The target, a DUF1876 domain-containing protein from Amycolatopsis: MTGTEPTMTDKWTIDVSLQHEPYRVRAEALLRLEDGGEFVGVGIAEAGLRNGSTSQIGAYLAVTRALSDLTAELLETVASDVARSIEVDGLLATPSTN

The starting binder, a 73-residue miniprotein: ETIRITIELDDGGNVYVFFNGNYYIRFSLNDDADDDGDAKADAKAKDDTNPALALLVAPLATLTYLLILRRRR

Predicted starting complex, target first:
Amino acid sequence: MTGTEPTMTDKWTIDVSLQHEPYRVRAEALLRLEDGGEFVGVGIAEAGLRNGSTSQIGAYLAVTRALSDLTAELLETVASDVARSIEVDGLLATPSTN
Amino acid sequence: ETIRITIELDDGGNVYVFFNGNYYIRFSLNDDADDDGDAKADAKAKDDTNPALALLVAPLATLTYLLILRRRR
């Protein structure tokens, strides 16, 4: 009797590509959803030119920035849906001033 | 170089993050013991030799939360 056994309900995969260069690390993060969404983030970390070395921390920083960029894209999609809902209300839209 | 990050959610609200199939990060999204409404993300990186992994926790947690919101429709 195990009908209430905890199981994995969702799985998401992000593919990250790292490009190591002598002066920087570039990361690209791609999230593809089975629901049809595709989101891409890019992050760059300079390799500490002052001390002239490429560091492992630079790689992680580039990945962190790529994931943050991807997260911002996903958030913008959600925010766009909310903005459309507010615009449909029409009269609550703020006056567009500079 | 390519890294595959896998995020898995179980039915208890735990999120497990794998890098190339290796488990590195776990955090909890919610506590449903009572309808208090407090959401706490207790993230723990498994690789103590690489403290930079802690930097990944925040964007991963935010991303997971947004994915769940988008999914719940």

The site combines a target strand, roughly T9 to L18, with a largely hydrophobic helix face running from Y60 to V78. The binder pairs its first strand with the former and lays its helix against the latter. All structures and outcomes here are computed, so even plausible effects on binding remain predictions.

What does G37A/K40T/T62S/R72K do? Of these binder residues, only T62 has a steady partner, target T71. The variant ranks about the same. S62 only grazes T71, suggesting that the lost methyl group matters little.

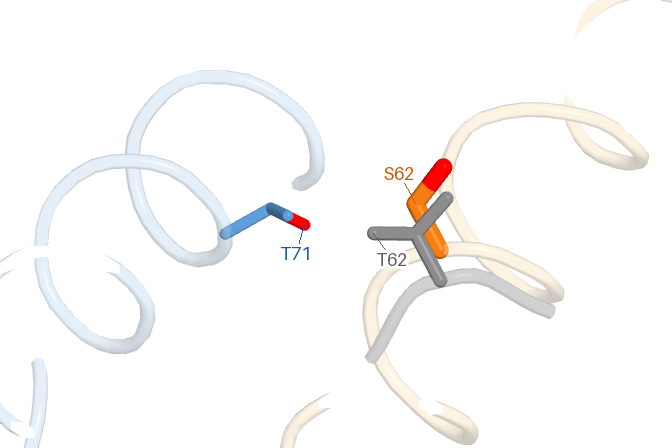
T62S beside target T71, with the old side chain gray, the new one orange and target residues blue. In every panel, a dashed line is a polar contact in that particular model; the text counts only contacts that most of the models share.

How about E1Q/R4Y/L9Y? E1 contacts target L18 and H20, R4 forms a salt bridge with target D15, and L9 meets target T9, D10 and W12. The ranking hardly moves. Q1 keeps the old contacts, Y4 rests on D15, and Y9 lets go of T9, so the salt bridge looks dispensable here.

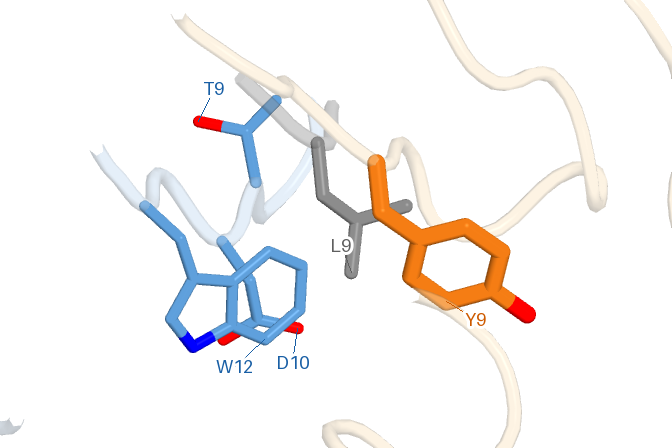
L9Y with target T9, D10 and W12.

What comes of I3M/N50P/L66A? I3 leans on target L18, N50 hydrogen-bonds to target Y60, and L66 sits against target L74 and L75. There is no clear predicted change. The L18 and Y60 contacts disappear, but little A66 still reaches both leucines.

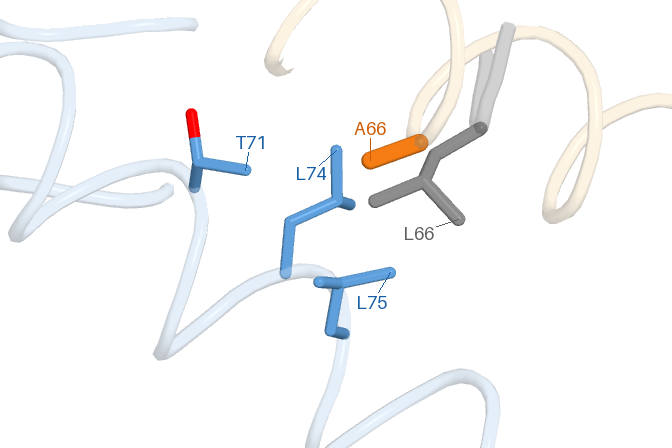
L66A with target T71, L74 and L75.

And D11F/L53N/L67E? D11 makes a backbone hydrogen bond with target T7, L53 touches target Y60, and binder L67 nestles among target W12, L31, L33 and L74. The modelled interface deteriorates. F11 loses the bond, N53 slips off Y60, and E67 retains only W12 and L33. A carboxylate in that greasy pocket is probably costly.

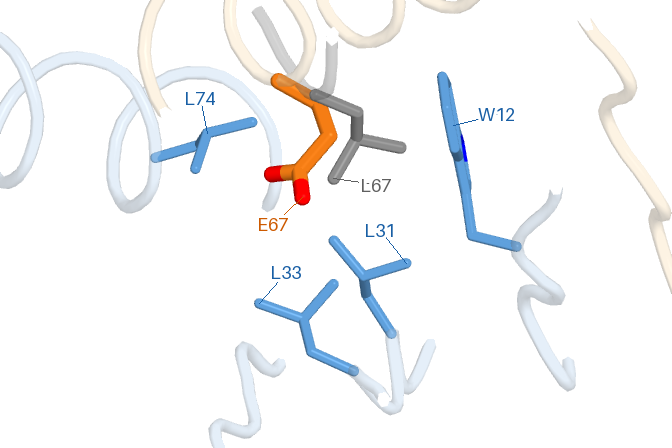
L67E with target W12, L31, L33 and L74.

Where does E1S/T2H/L66A lead? E1 meets target L18 and H20, T2 merely brushes target V16, and L66 lies on the target's leucine pair. This ranks better and becomes the best design so far. S1 keeps only its backbone bond to L18, H2 settles on target S17, and A66 holds both leucines. L66A also appeared in a neutral variant, so the strand changes may be responsible.

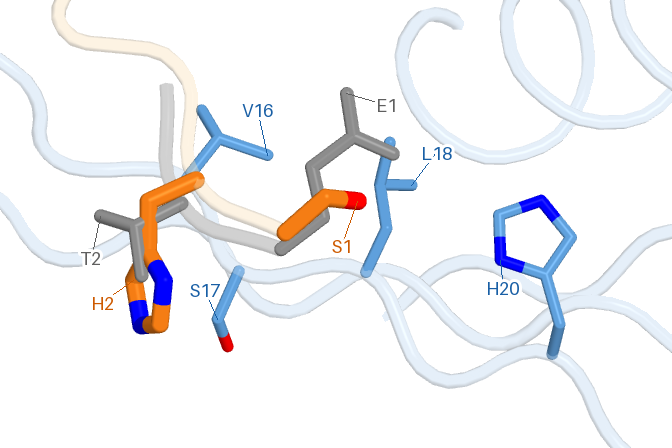
E1S/T2H with target V16, S17, L18 and H20.

How does L9Y/Y16F/L56S/A66F fare? L9 pairs with target T9 and D10, Y16 touches target M8, L56 covers target Y60, V63 and T64, and A66 faces the leucine pair. The result is a predicted loss. F66 reaches further, to target T71 and V78, but the T9 and M8 contacts go and S56 scarcely meets the target. Uncovering that helix patch may outweigh the added packing.

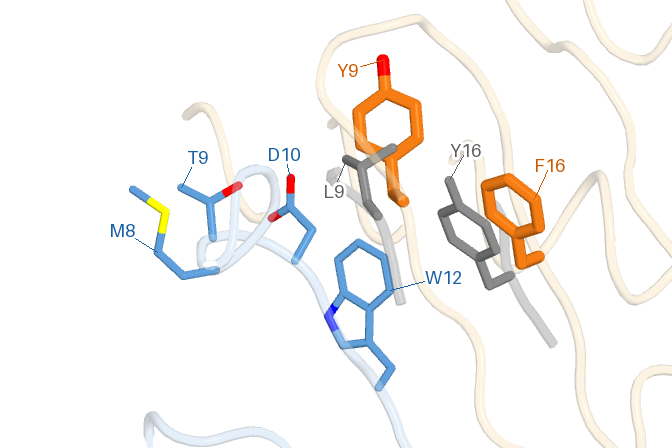
L9Y/Y16F with target M8, T9, D10 and W12.

What about L55I/L60E/R70Y/R72M? L55's backbone bonds to target T64, binder L60 rests on target L67, and R70 lies over target L33, F39, L74 and V78 while pairing with D35. R72 has no partner. The variant ranks far worse. I55 trades its bond for packing, Y70 loses F39 and D35, and E60 pulls away from the target leucine. Charge on this hydrophobic face is again a likely culprit.

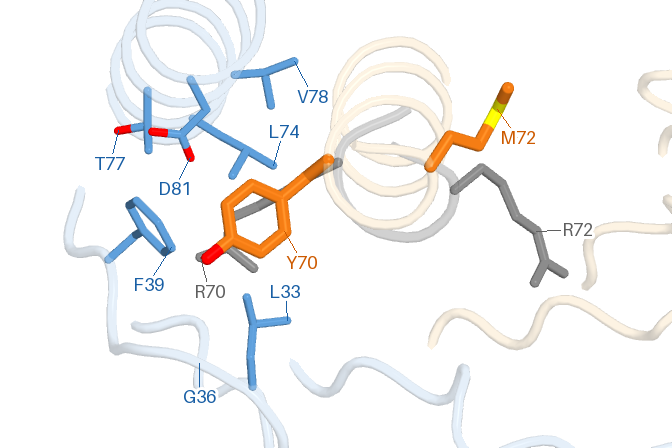
R70Y/R72M with target L33, F39, L74, V78 and nearby residues.

What follows from I5V/I7A/L9N/R72N? Binder I5, I7 and L9 cover target V16, L67, I14 and W12 between them, while R72 stays clear. The modelled interface gets worse. Most backbone pairing survives, but V5 loses V16 and L67, and A7 loses I14. The strand seems to need hydrophobic bulk as well as hydrogen bonds.

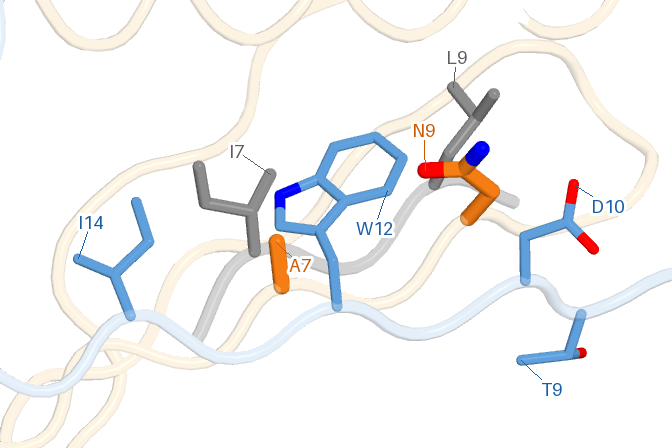
I7A/L9N with target T9, D10, W12 and I14.

How does R4Y/A66P/L67M compare? R4 pairs with target D15, A66 meets the leucine pair, and binder L67 bridges target W12 and L74. It ranks worse. The salt bridge goes, M67 shifts from L74 toward target D10 and K11, and binder I7 loses its packing. P66 keeps its contacts, but proline lacks a backbone NH and may strain the helix.

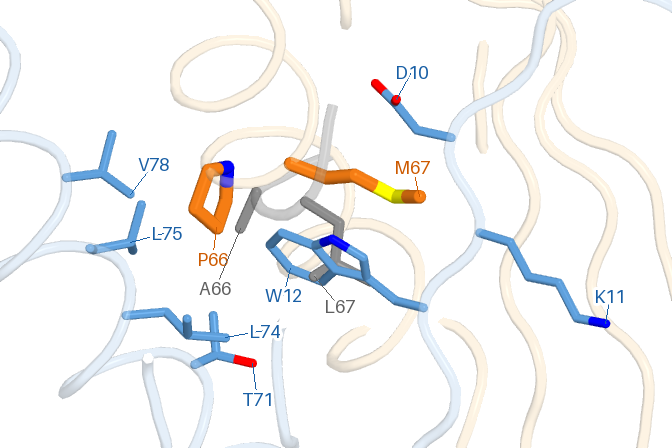
A66P/L67M with target W12, L74, L75 and nearby residues.

What happens with H2Q/I5Y/T62F? H2 touches target S17, I5 target V16 and L67, and T62 target T71. A loss is predicted. Q2 stays on S17, Y5 swaps L67 for target V63, and F62 hardly engages T71. The rings may be too bulky for these spots.

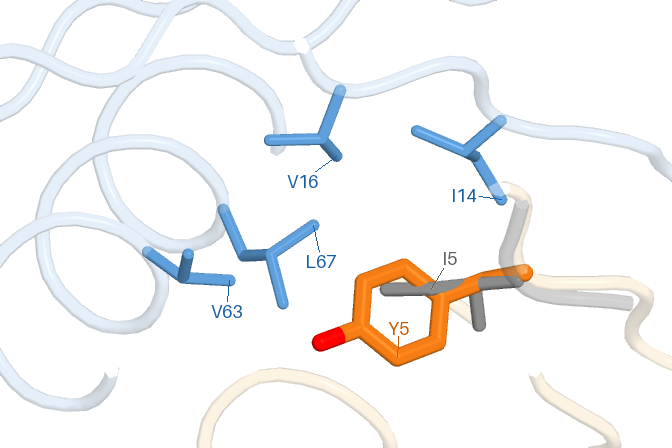
I5Y with target I14, V16, V63 and L67.

And I3T/E8Y/L56F/R70M? I3 pairs with the backbone of target V16, E8 touches target K11, L56 covers the patch around target Y60, and R70 reaches target D35 across hydrophobic residues. The modelled interface improves, making this the best design so far. T3 keeps the pairing, Y8 adds target M8, and F56 sits on target Y60 and V63. M70 gives up the salt bridge and lies against target F39, L74, T77 and V78. Nonpolar packing plausibly helps, though no single change can claim the credit.

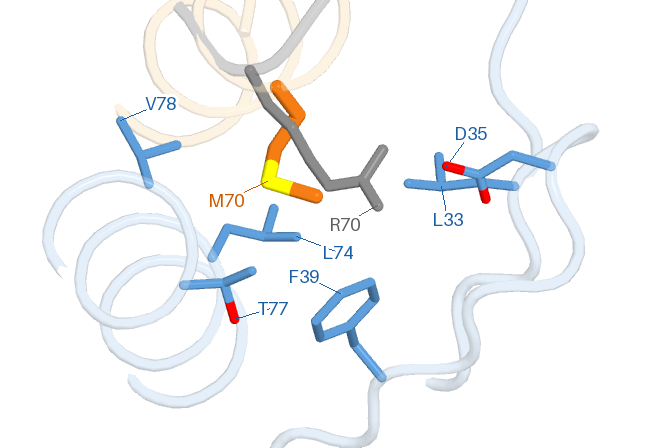
R70M with target L33, D35, F39, L74, T77 and V78.

What does S1E/T3I/L63I/Y65F bring? S1 and T3 make backbone bonds, L63 meets target I14, L70 and T71, and Y65 has no partner. The variant ranks worse. Yet E1 regains target H20, and I63 adds target L67 and L74. Binder I7, P59 and M70 lose some packing, perhaps because isoleucine's branched shape shifts the fit.

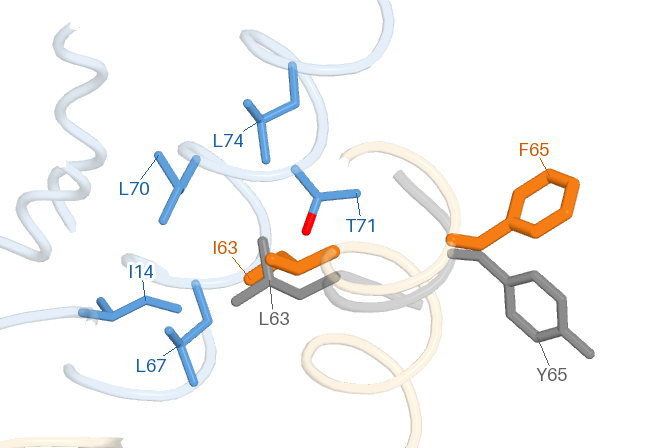
L63I/Y65F with target I14, L67, L70, T71 and L74.

How about S1A/H2L/T6S/L53F? S1 pairs with target L18, H2 touches target S17, T6 touches target K11, and L53 now lacks a steady partner. This is a predicted loss. A1 keeps its bond and F53 finds no partner, while L2 and S6 only skim the target strand. That looser fit could be the cost.

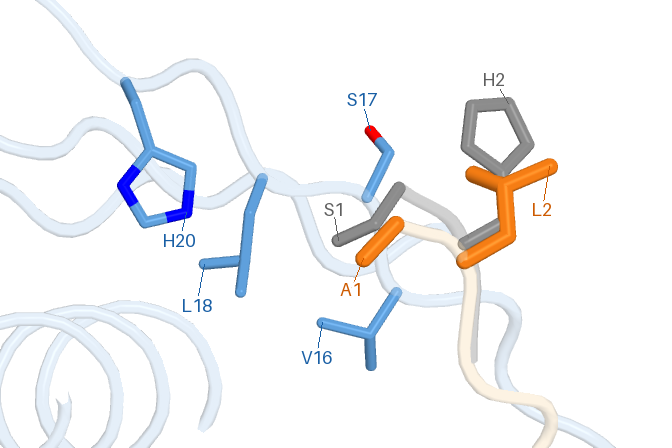
S1A/H2L with target V16, S17, L18 and H20.

What comes of Y8E/D11E/M70R? Y8 spans target M8 and K11, D11 bonds to target T7, and M70 occupies the patch by target F39. The modelled interface deteriorates. E11 keeps its bond, but E8 loses M8, and R70 regains target D35 while leaving target L74 and T77. The salt bridge apparently cannot repay the lost packing.

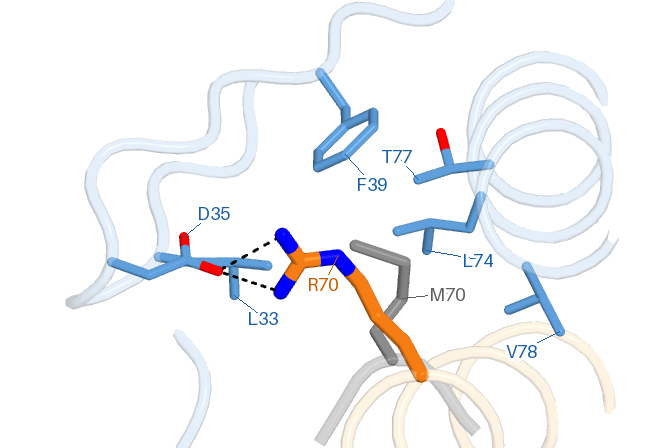
M70R with target L33, D35, F39, L74, T77 and V78.

Where does R4A/A66G/L69R land? R4 pairs with target D15, A66 meets the leucine pair, and L69 rests on target V78. The predicted loss is large. A4 and G66 barely reach the target, and although R69 stays on V78, binder R73 stops packing against target D81. Glycine probably both leaves a gap and loosens the helix.

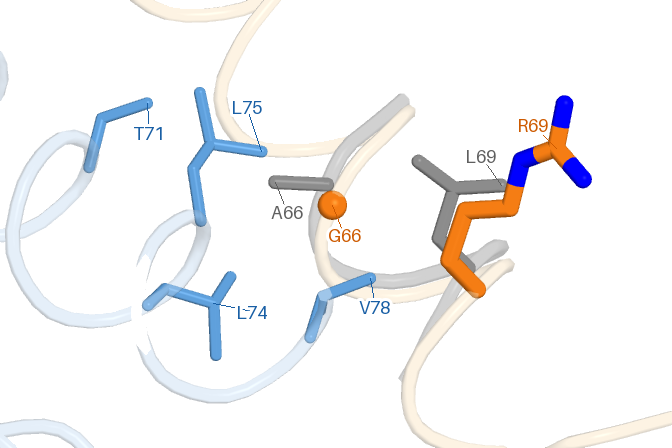
A66G/L69R with target T71, L74, L75 and V78.

How does N50P/F56L/M70R do? N50 and F56 both engage target Y60, while M70 lies by target F39. It ranks worse. P50 loses the hydrogen bond, L56 adds target T64, and binder R73 parts from target D81. R70 again drops target L74 and T77, which fits a preference for methionine without proving it.

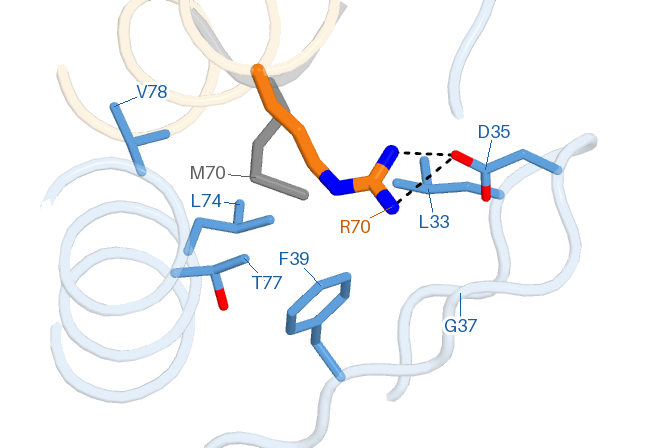
M70R with target D35, F39, L74, T77 and nearby residues.

What about S1A/I7R/F56W/M70W? S1 pairs with target L18, I7 covers target W12 and I14, and F56 and M70 sit toward opposite ends of the target helix. The variant ranks far worse. No reliable pose emerges, so contacts cannot explain why, though a buried arginine or crowding by the tryptophans could.

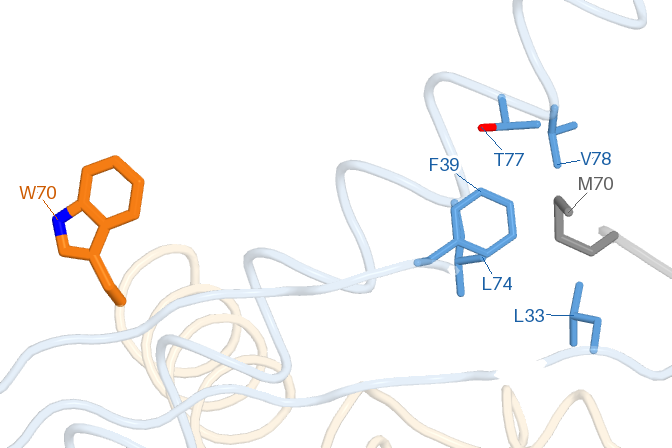
M70W, with the variant laid onto the earlier design's pose, beside target L33, F39, L74, T77 and V78.

The best design overall carries E1S/T2H/L66A and I3T/E8Y/L56F/R70M. It ranks far better than the start, with a confidently predicted interface.

Its sequence: SHTRITIYLDDGGNVYVFFNGNYYIRFSLNDDADDDGDAKADAKAKDDTNPALALFVAPLATLTYALILMRRR

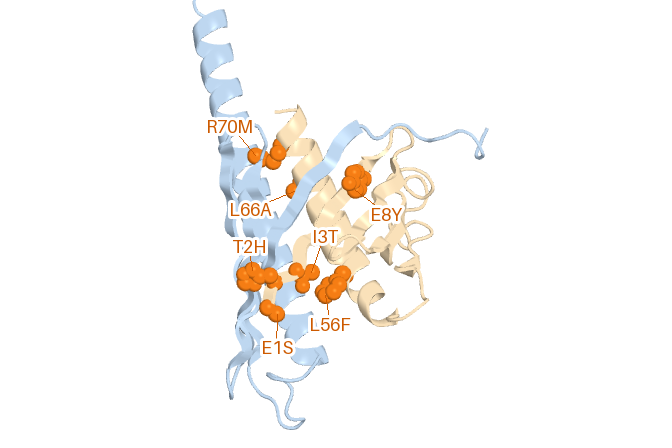
The final complex, with the target pale blue, the binder pale orange and side chains that differ from the start as orange spheres.

Because changes always came in groups, the lessons for single positions are inferences. The predictions favor a binder strand that pairs with the target backbone from T9 to L18. It carries aliphatic side chains at positions 5, 7 and 9 to cover target V16, I14 and W12, with histidine at 2 against target S17 and tyrosine at 8 across target M8 and K11.

On the binder helix, they favor phenylalanine at 56 by target Y60, leucines at 60, 63 and 67, a compact alanine at 66 against target L74 and L75, and methionine at 70 by target F39. Salt bridges sit at the rim, from binder R4, R71 and R73 to target D15, D10 and D81. The predictions argue against charge at binder positions 7, 60 and 67, against trimming the strand's hydrophobic side chains, and against glycine or proline at 66.